# Nanobody variants against a Hyphomicrobium DUF6894 domain-containing protein

The starting design is a nanobody (VHH) with this sequence: QVQLQESGGGLVQAGGSLRLSCAASGSVSRIISVGWYRQAPGKEREFVAAIHKSGRILYRDSVKGRFTISRDNAKNTVYLQMNSLKPEDTAVYYCAAHVLSDYGLTAYWGQGTQVTVSS

Its target is a DUF6894 domain-containing protein from Hyphomicrobium, or possibly one domain of it: MRYYFHLESGTNIHIDPRGVDFERRTDVINHASAMARDLGDDERWVGWSLRVIDEGNAEVFCVPIRASVLSTK

Modelled complex:
Amino acid sequence: MRYYFHLESGTNIHIDPRGVDFERRTDVINHASAMARDLGDDERWVGWSLRVIDEGNAEVFCVPIRASVLSTK
Amino acid sequence: QVQLQESGGGLVQAGGSLRLSCAASGSVSRIISVGWYRQAPGKEREFVAAIHKSGRILYRDSVKGRFTISRDNAKNTVYLQMNSLKPEDTAVYYCAAHVLSDYGLTAYWGQGTQVTVSS
């Protein structure tokens, strides 16, 4: 199934018009969570949310973008 | 904007190996993730593997242990090493990247490379 990864802050919405495909919801959640962590490197997006919408226009997941802390391990 | 070009597809016997490449050009510093997807005739396109900017890797369950995704940042290229290939792995393989722009995240897709696994 196709999933779309939108960025949102209040009434501001930036749409992912193409999306990517997953079969399992857990893979979608893991993908979105990984991207949200990476977006926290860009202060422009800190405080926004990453909202995941399926092709039926139902929200599947939503995660806030927080400032990233990179590990050097 | 980002352009993606897949290569490395071909015909291989079952049990064989292929290595796919996804070369990225354009605004490559804005790439957040690169993934591989495949579509067999008459089927929906399905997720295979992804590598994120942080190095986090995801696989579909049916390819774990057989396929390995990796990245060469100096070449802006993501690889999919496919071992122990089966006829059911036959598909067009696409790479796709989520790219961060002033307009948010946008997925960019390559044109695909055919992988055919014969018995």

Numbering runs sequentially along each chain and follows no antibody scheme. All structures and binding effects here are model predictions, and none is an experimental finding.

The binder's CDR3 covers a largely nonpolar surface that includes target F5, L7, V20, M35, L39 and W45, and runs along the target loop from D16 to G19. CDR2 meets the target helix around H31 and A34. The framework lies against the target strand from V20 to F22, with salt bridges to E23 and R24 beyond it. Each variant is made from and compared with the working design, the best sequence so far.

## The base of CDR3

The A107->W swap is classed as strongly affinity-reducing in the prediction. Binder A107 rests against target R18 and G19, and with tryptophan there the complex cannot be placed reliably. A plausible reading is that the target loop passes too close to admit an indole ring.

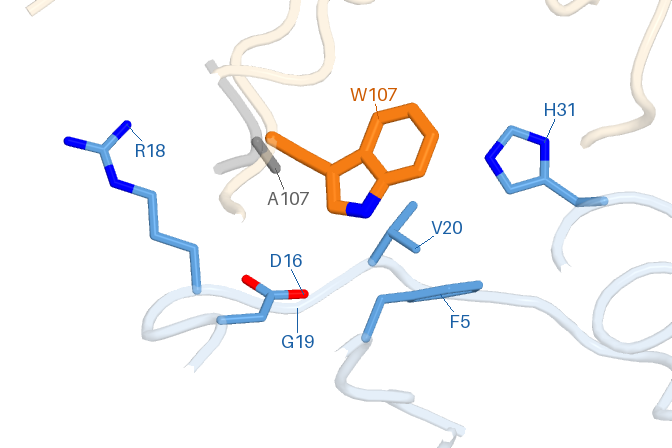
Binder A107->W, with the old side chain in gray, the new one in orange, and target residues including R18, G19 and V20 in blue. Only one of the repeated predictions is pictured each time, with dashes for its possible hydrogen bonds; the discussion ignores those that don't recur across predictions.

A96->F appears highly detrimental to predicted binding. Binder A96, where CDR3 begins, only grazes target V20, and the variant yields no dependable pose. So light a contact need not mean there is room for a ring.

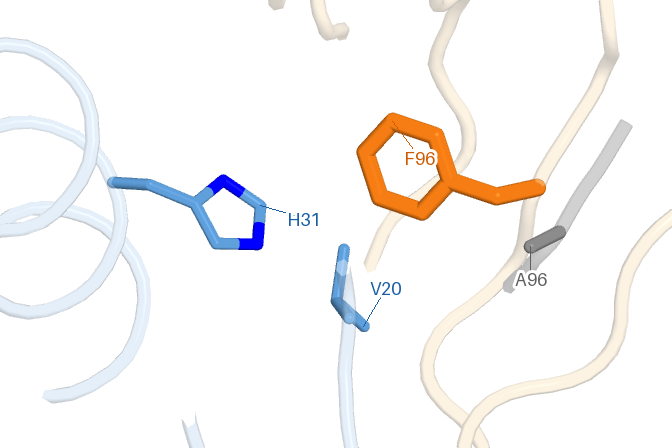
Binder A96->F with target V20 and H31.

## The CDR3 loop and the edge of CDR2

Benchmarked against the working design, the L105->V variant ranks lower for predicted binding. Binder L105 in CDR3 reaches target L7, M35 and L39, while the shorter valine keeps only L7. Binder H98 gains a hydrogen bond to target H31, which apparently does not make up for the lost nonpolar packing.

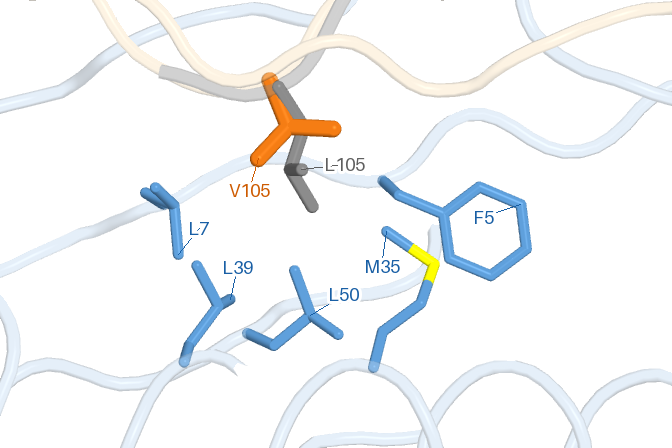
Binder L105->V with target F5, L7, M35 and L39.

For Y103->F, the model expects binding to hold. The CDR3 tyrosine brushes target H14 and I15, and phenylalanine brushes only H14, so the hydroxyl seems to add little. Neutral swaps like this one are not carried forward.

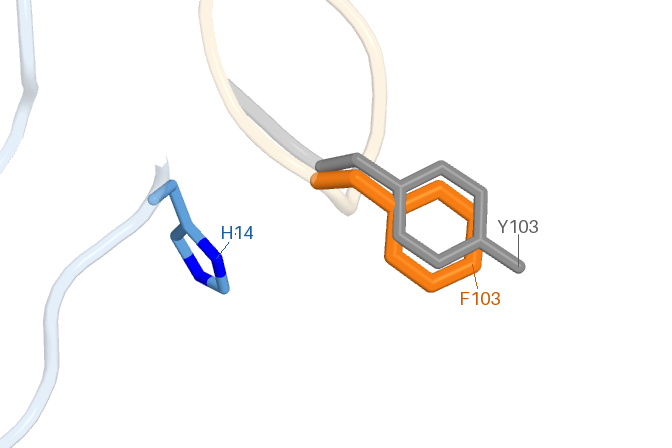
Binder Y103->F with target H14.

R56->D in the binder's CDR2 produces modelled binding equivalent to that of the working design. The arginine sits near target R37, another positive charge, whereas aspartate forms a salt bridge with it and lies against target A34. Binder I32 and H52 also pick up contacts with target D38, and H52 with target M35. These favorable-looking contacts do not explain the flat result.

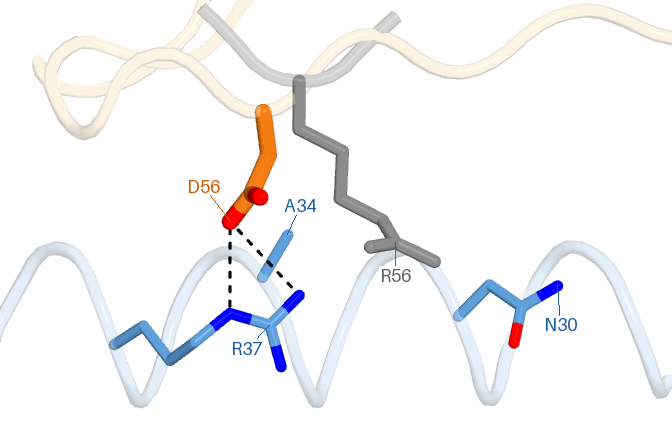
Binder R56->D with target N30, A34 and R37.

The prediction classes G104->H as affinity-reducing. The CDR3 glycine skims target L7, H14 and W45, and histidine settles against H14. Binder H98 trades its hydrogen bond with target D16 for one with H31, while binder A107 and Y108 gain contacts with target R18. The loop may depend on glycine's small size or backbone freedom.

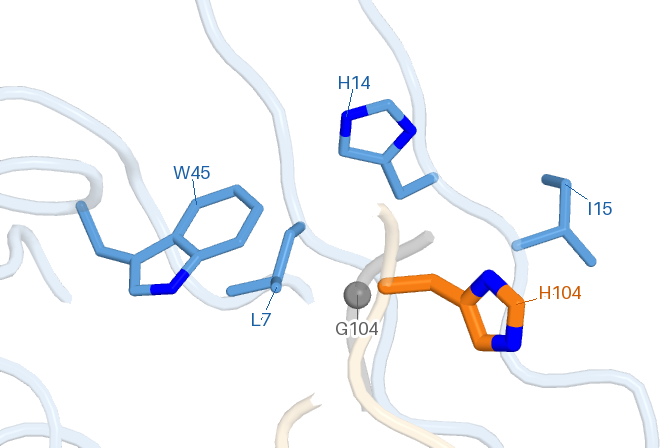
Binder G104->H with target L7, H14, I15 and W45.

D102->V appears inconsequential for predicted binding. Binder D102 in CDR3 forms a salt bridge with target R44, while valine makes only glancing contact with target H14, R44 and W45. Binder Y108 comes to rest on target R18. Either that compensates, or the bridge is worth little.

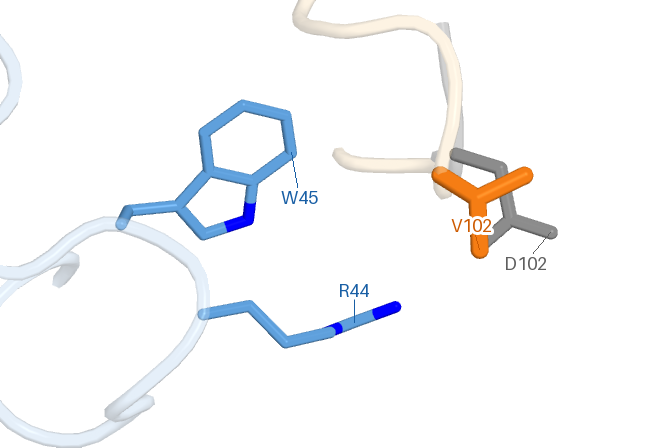
Binder D102->V with target R44 and W45.

Set against the working design, the L105->N variant ranks far lower for computed binding. Leucine's fit against target L7, M35 and L39 gives way to no trustworthy pose at all. Asparagine is close to leucine in size, so the likely cost is burying a polar amide among nonpolar side chains.

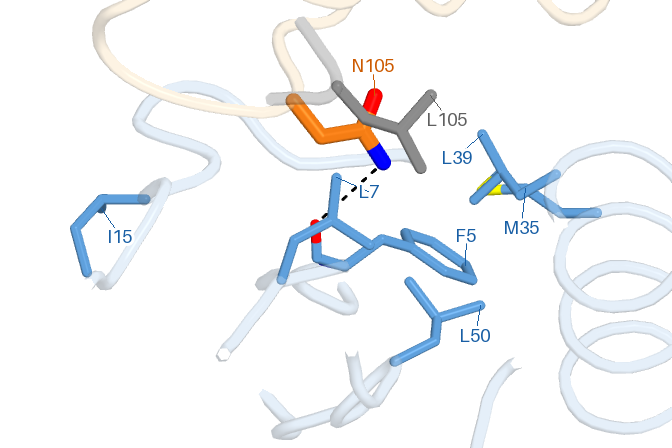
Binder L105->N with target F5, L7, M35 and L39.

With D102->L, the model expects binding to stay level. The salt bridge to target R44 is lost again, and leucine only skirts target H14, R44 and W45. No new contact appears elsewhere, which suggests the bridge is dispensable.

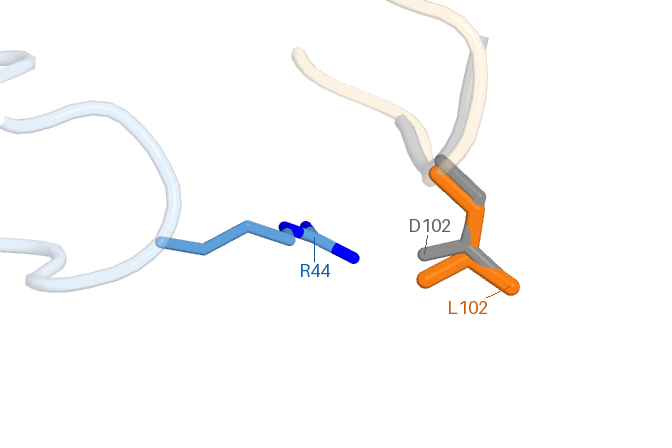
Binder D102->L with target R44.

A107->G produces much looser predicted binding than the working design. Alanine's contact with target R18 and G19 cannot be compared with glycine's, because the variant has no reliable placement. Glycine removes the methyl group and may loosen the backbone. Taken with the tryptophan result, this suggests a close fit around alanine.

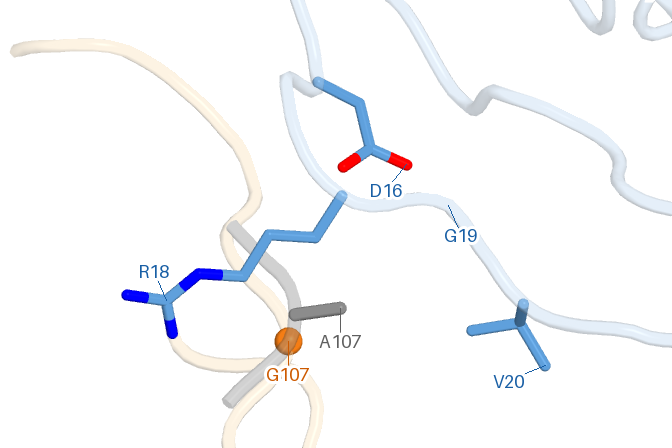
Binder A107->G with target D16, R18, G19 and V20.

D102->E is classed by the model as affinity-neutral. Glutamate keeps the charge but loses the salt bridge to target R44, only lightly touching that residue and target H14 and W45. The side chain at this binder position seems to matter little.

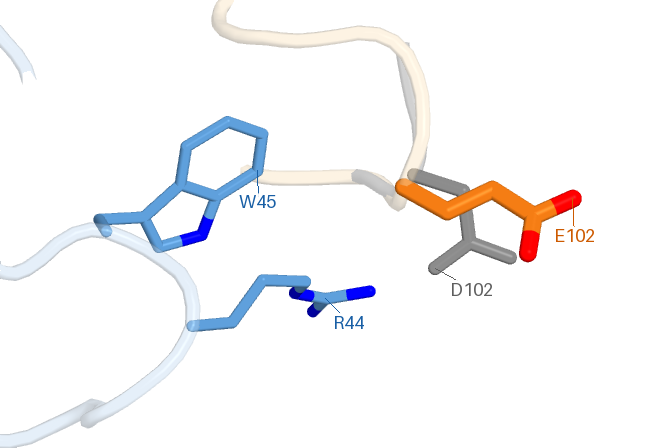
Binder D102->E with target R44 and W45.

Y103->N appears to make little difference to predicted binding. In place of tyrosine's faint contacts with target H14 and I15, the variant has a backbone hydrogen bond to H14. The ring seems no more necessary than the hydroxyl, and the starting sequence remains the working design.

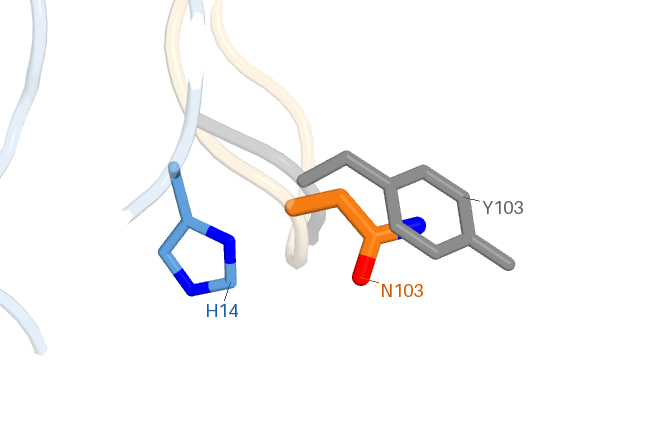
Binder Y103->N with target H14.

Compared with the working design, the L100->V variant ranks higher for predicted binding and is carried forward. Both residues at this CDR3 position lie against target L39 and W45, so the contacts do not account for the gain. The smaller, beta-branched valine may fit more easily or steady the loop.

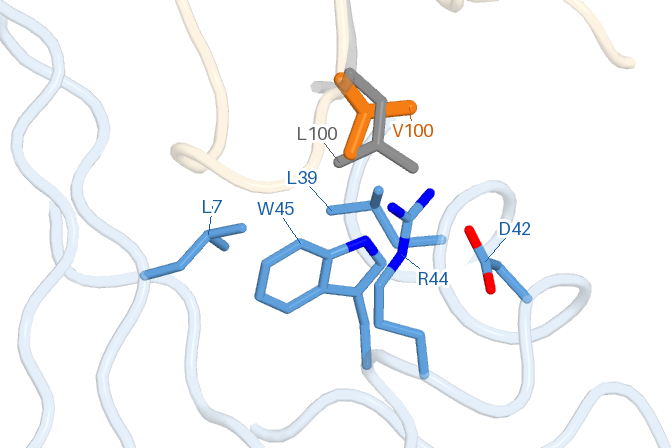
Binder L100->V with target L39, R44 and W45.

For L105->W, the model expects binding to fall sharply. In the working design, now carrying V100, binder L105 sits against target L7 and M35. The tryptophan variant finds no convincing pose, probably because the ring is too large for the site. Leucine thus outperforms shorter, polar and bulkier replacements.

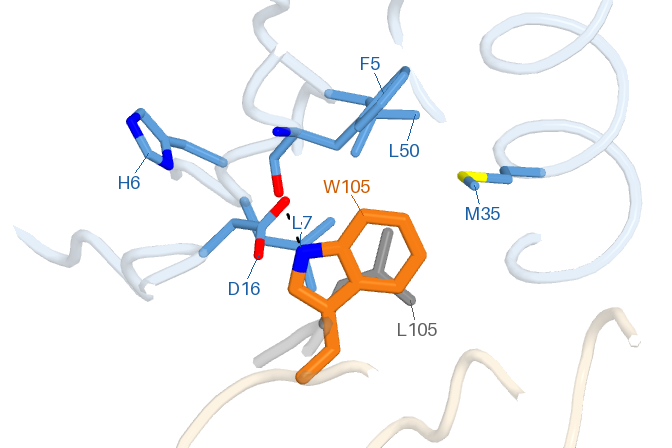
Binder L105->W with target F5, L7, M35 and L50.

## CDR1 and the CDR3 contact with the target helix

R30->D in CDR1 produces tighter modelled binding than the working design and is kept alongside V100. Neither residue holds a lasting target contact in this comparison, though binder S101 gains a backbone hydrogen bond to target W45. Binder R30 lies near target R44 in the starting design, so relief of longer-range charge repulsion is one possible cause.

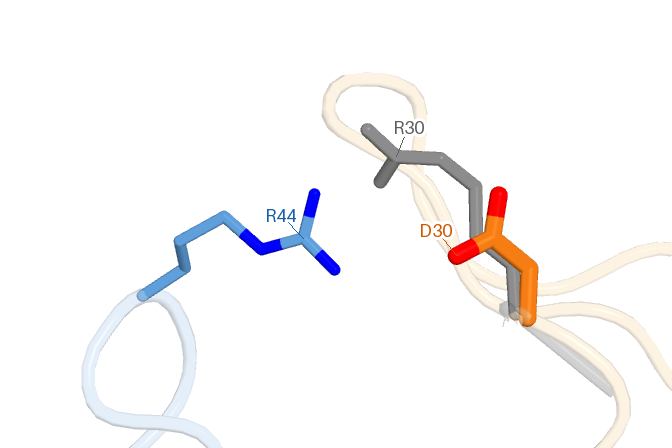
Binder R30->D with target R44.

H98->Q is classed as affinity-enhancing in the prediction and joins the working design. Before the swap, this CDR3 histidine touches target F5, V20, H31 and M35 and hydrogen bonds to H31. Glutamine keeps that bond and the packing against V20 and M35. Binder K53 and S54 gain backbone hydrogen bonds to target D38, binder L105 reaches target F5, and binder Y108 leaves target R18. The slimmer, more flexible amide may let the surrounding loops seat better.

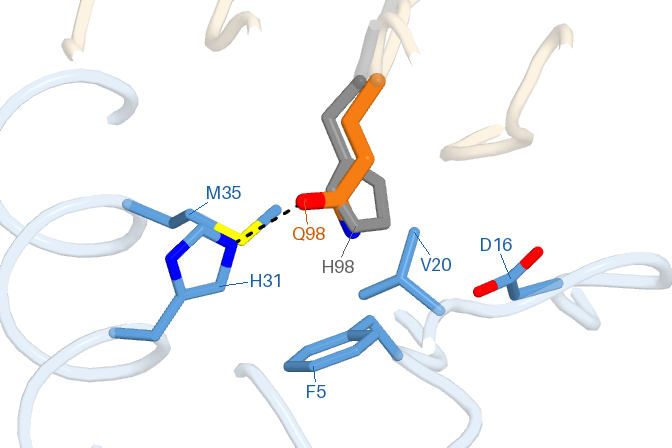
Binder H98->Q with target F5, V20, H31 and M35.

S33->Y appears severely detrimental to predicted binding. The CDR1 serine scarcely meets target H31, whereas tyrosine presses against H31 and M35. Binder H52 moves its hydrogen bond from target H31 to D38 and gains contact with M35. In the framework, binder Y37 loses its packing against target D21, and binder R45 loses its salt bridge to the same residue. The ring may wedge the binder away from the target strand.

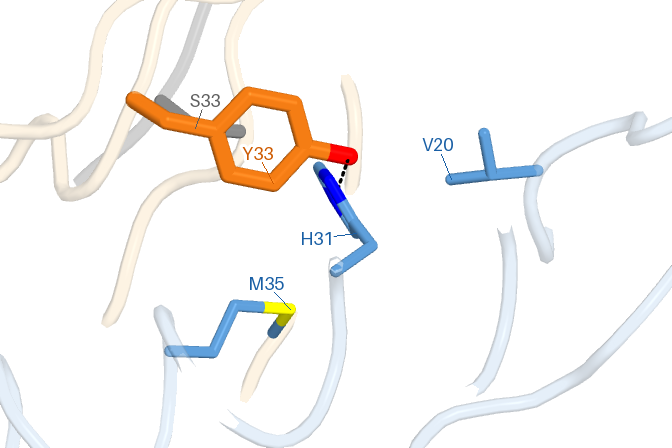
Binder S33->Y with target V20, H31 and M35.

## The whole interface

The best design carries L100->V, R30->D and H98->Q. It ranks far above the start for predicted binding, and its interface is modelled with confidence.

Its sequence is: QVQLQESGGGLVQAGGSLRLSCAASGSVSDIISVGWYRQAPGKEREFVAAIHKSGRILYRDSVKGRFTISRDNAKNTVYLQMNSLKPEDTAVYYCAAQVVSDYGLTAYWGQGTQVTVSS

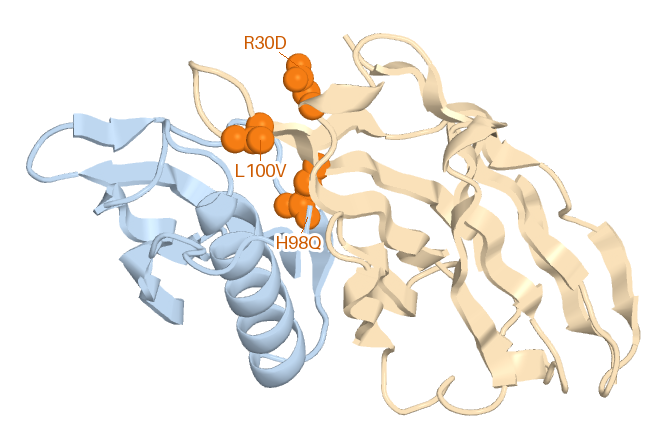
The final complex, with the target in pale blue, the binder in pale orange, and side chains that differ from the start as orange spheres.

The predictions favor a CDR3 closely sized to the target's nonpolar surface. That means leucine at binder position 105 against target F5, L7 and M35, valine at 100 against target L39 and W45, and glutamine at 98 bonding to target H31. They also favor alanine at binder 96 and 107, glycine at 104, serine at 33, and aspartate over arginine at 30. Binder Y37, F47 and W109 cover the target strand, and binder H52 and L58 meet the helix, though no variant tests them.

Binder positions 56, 102 and 103 tolerate the swaps tried, and making or breaking a salt bridge at 56 or 102 leaves predicted binding about level. The predictions argue against large rings at binder 33, 96, 105 and 107, histidine at 104, a shorter or polar side chain at 105, and glycine at 107.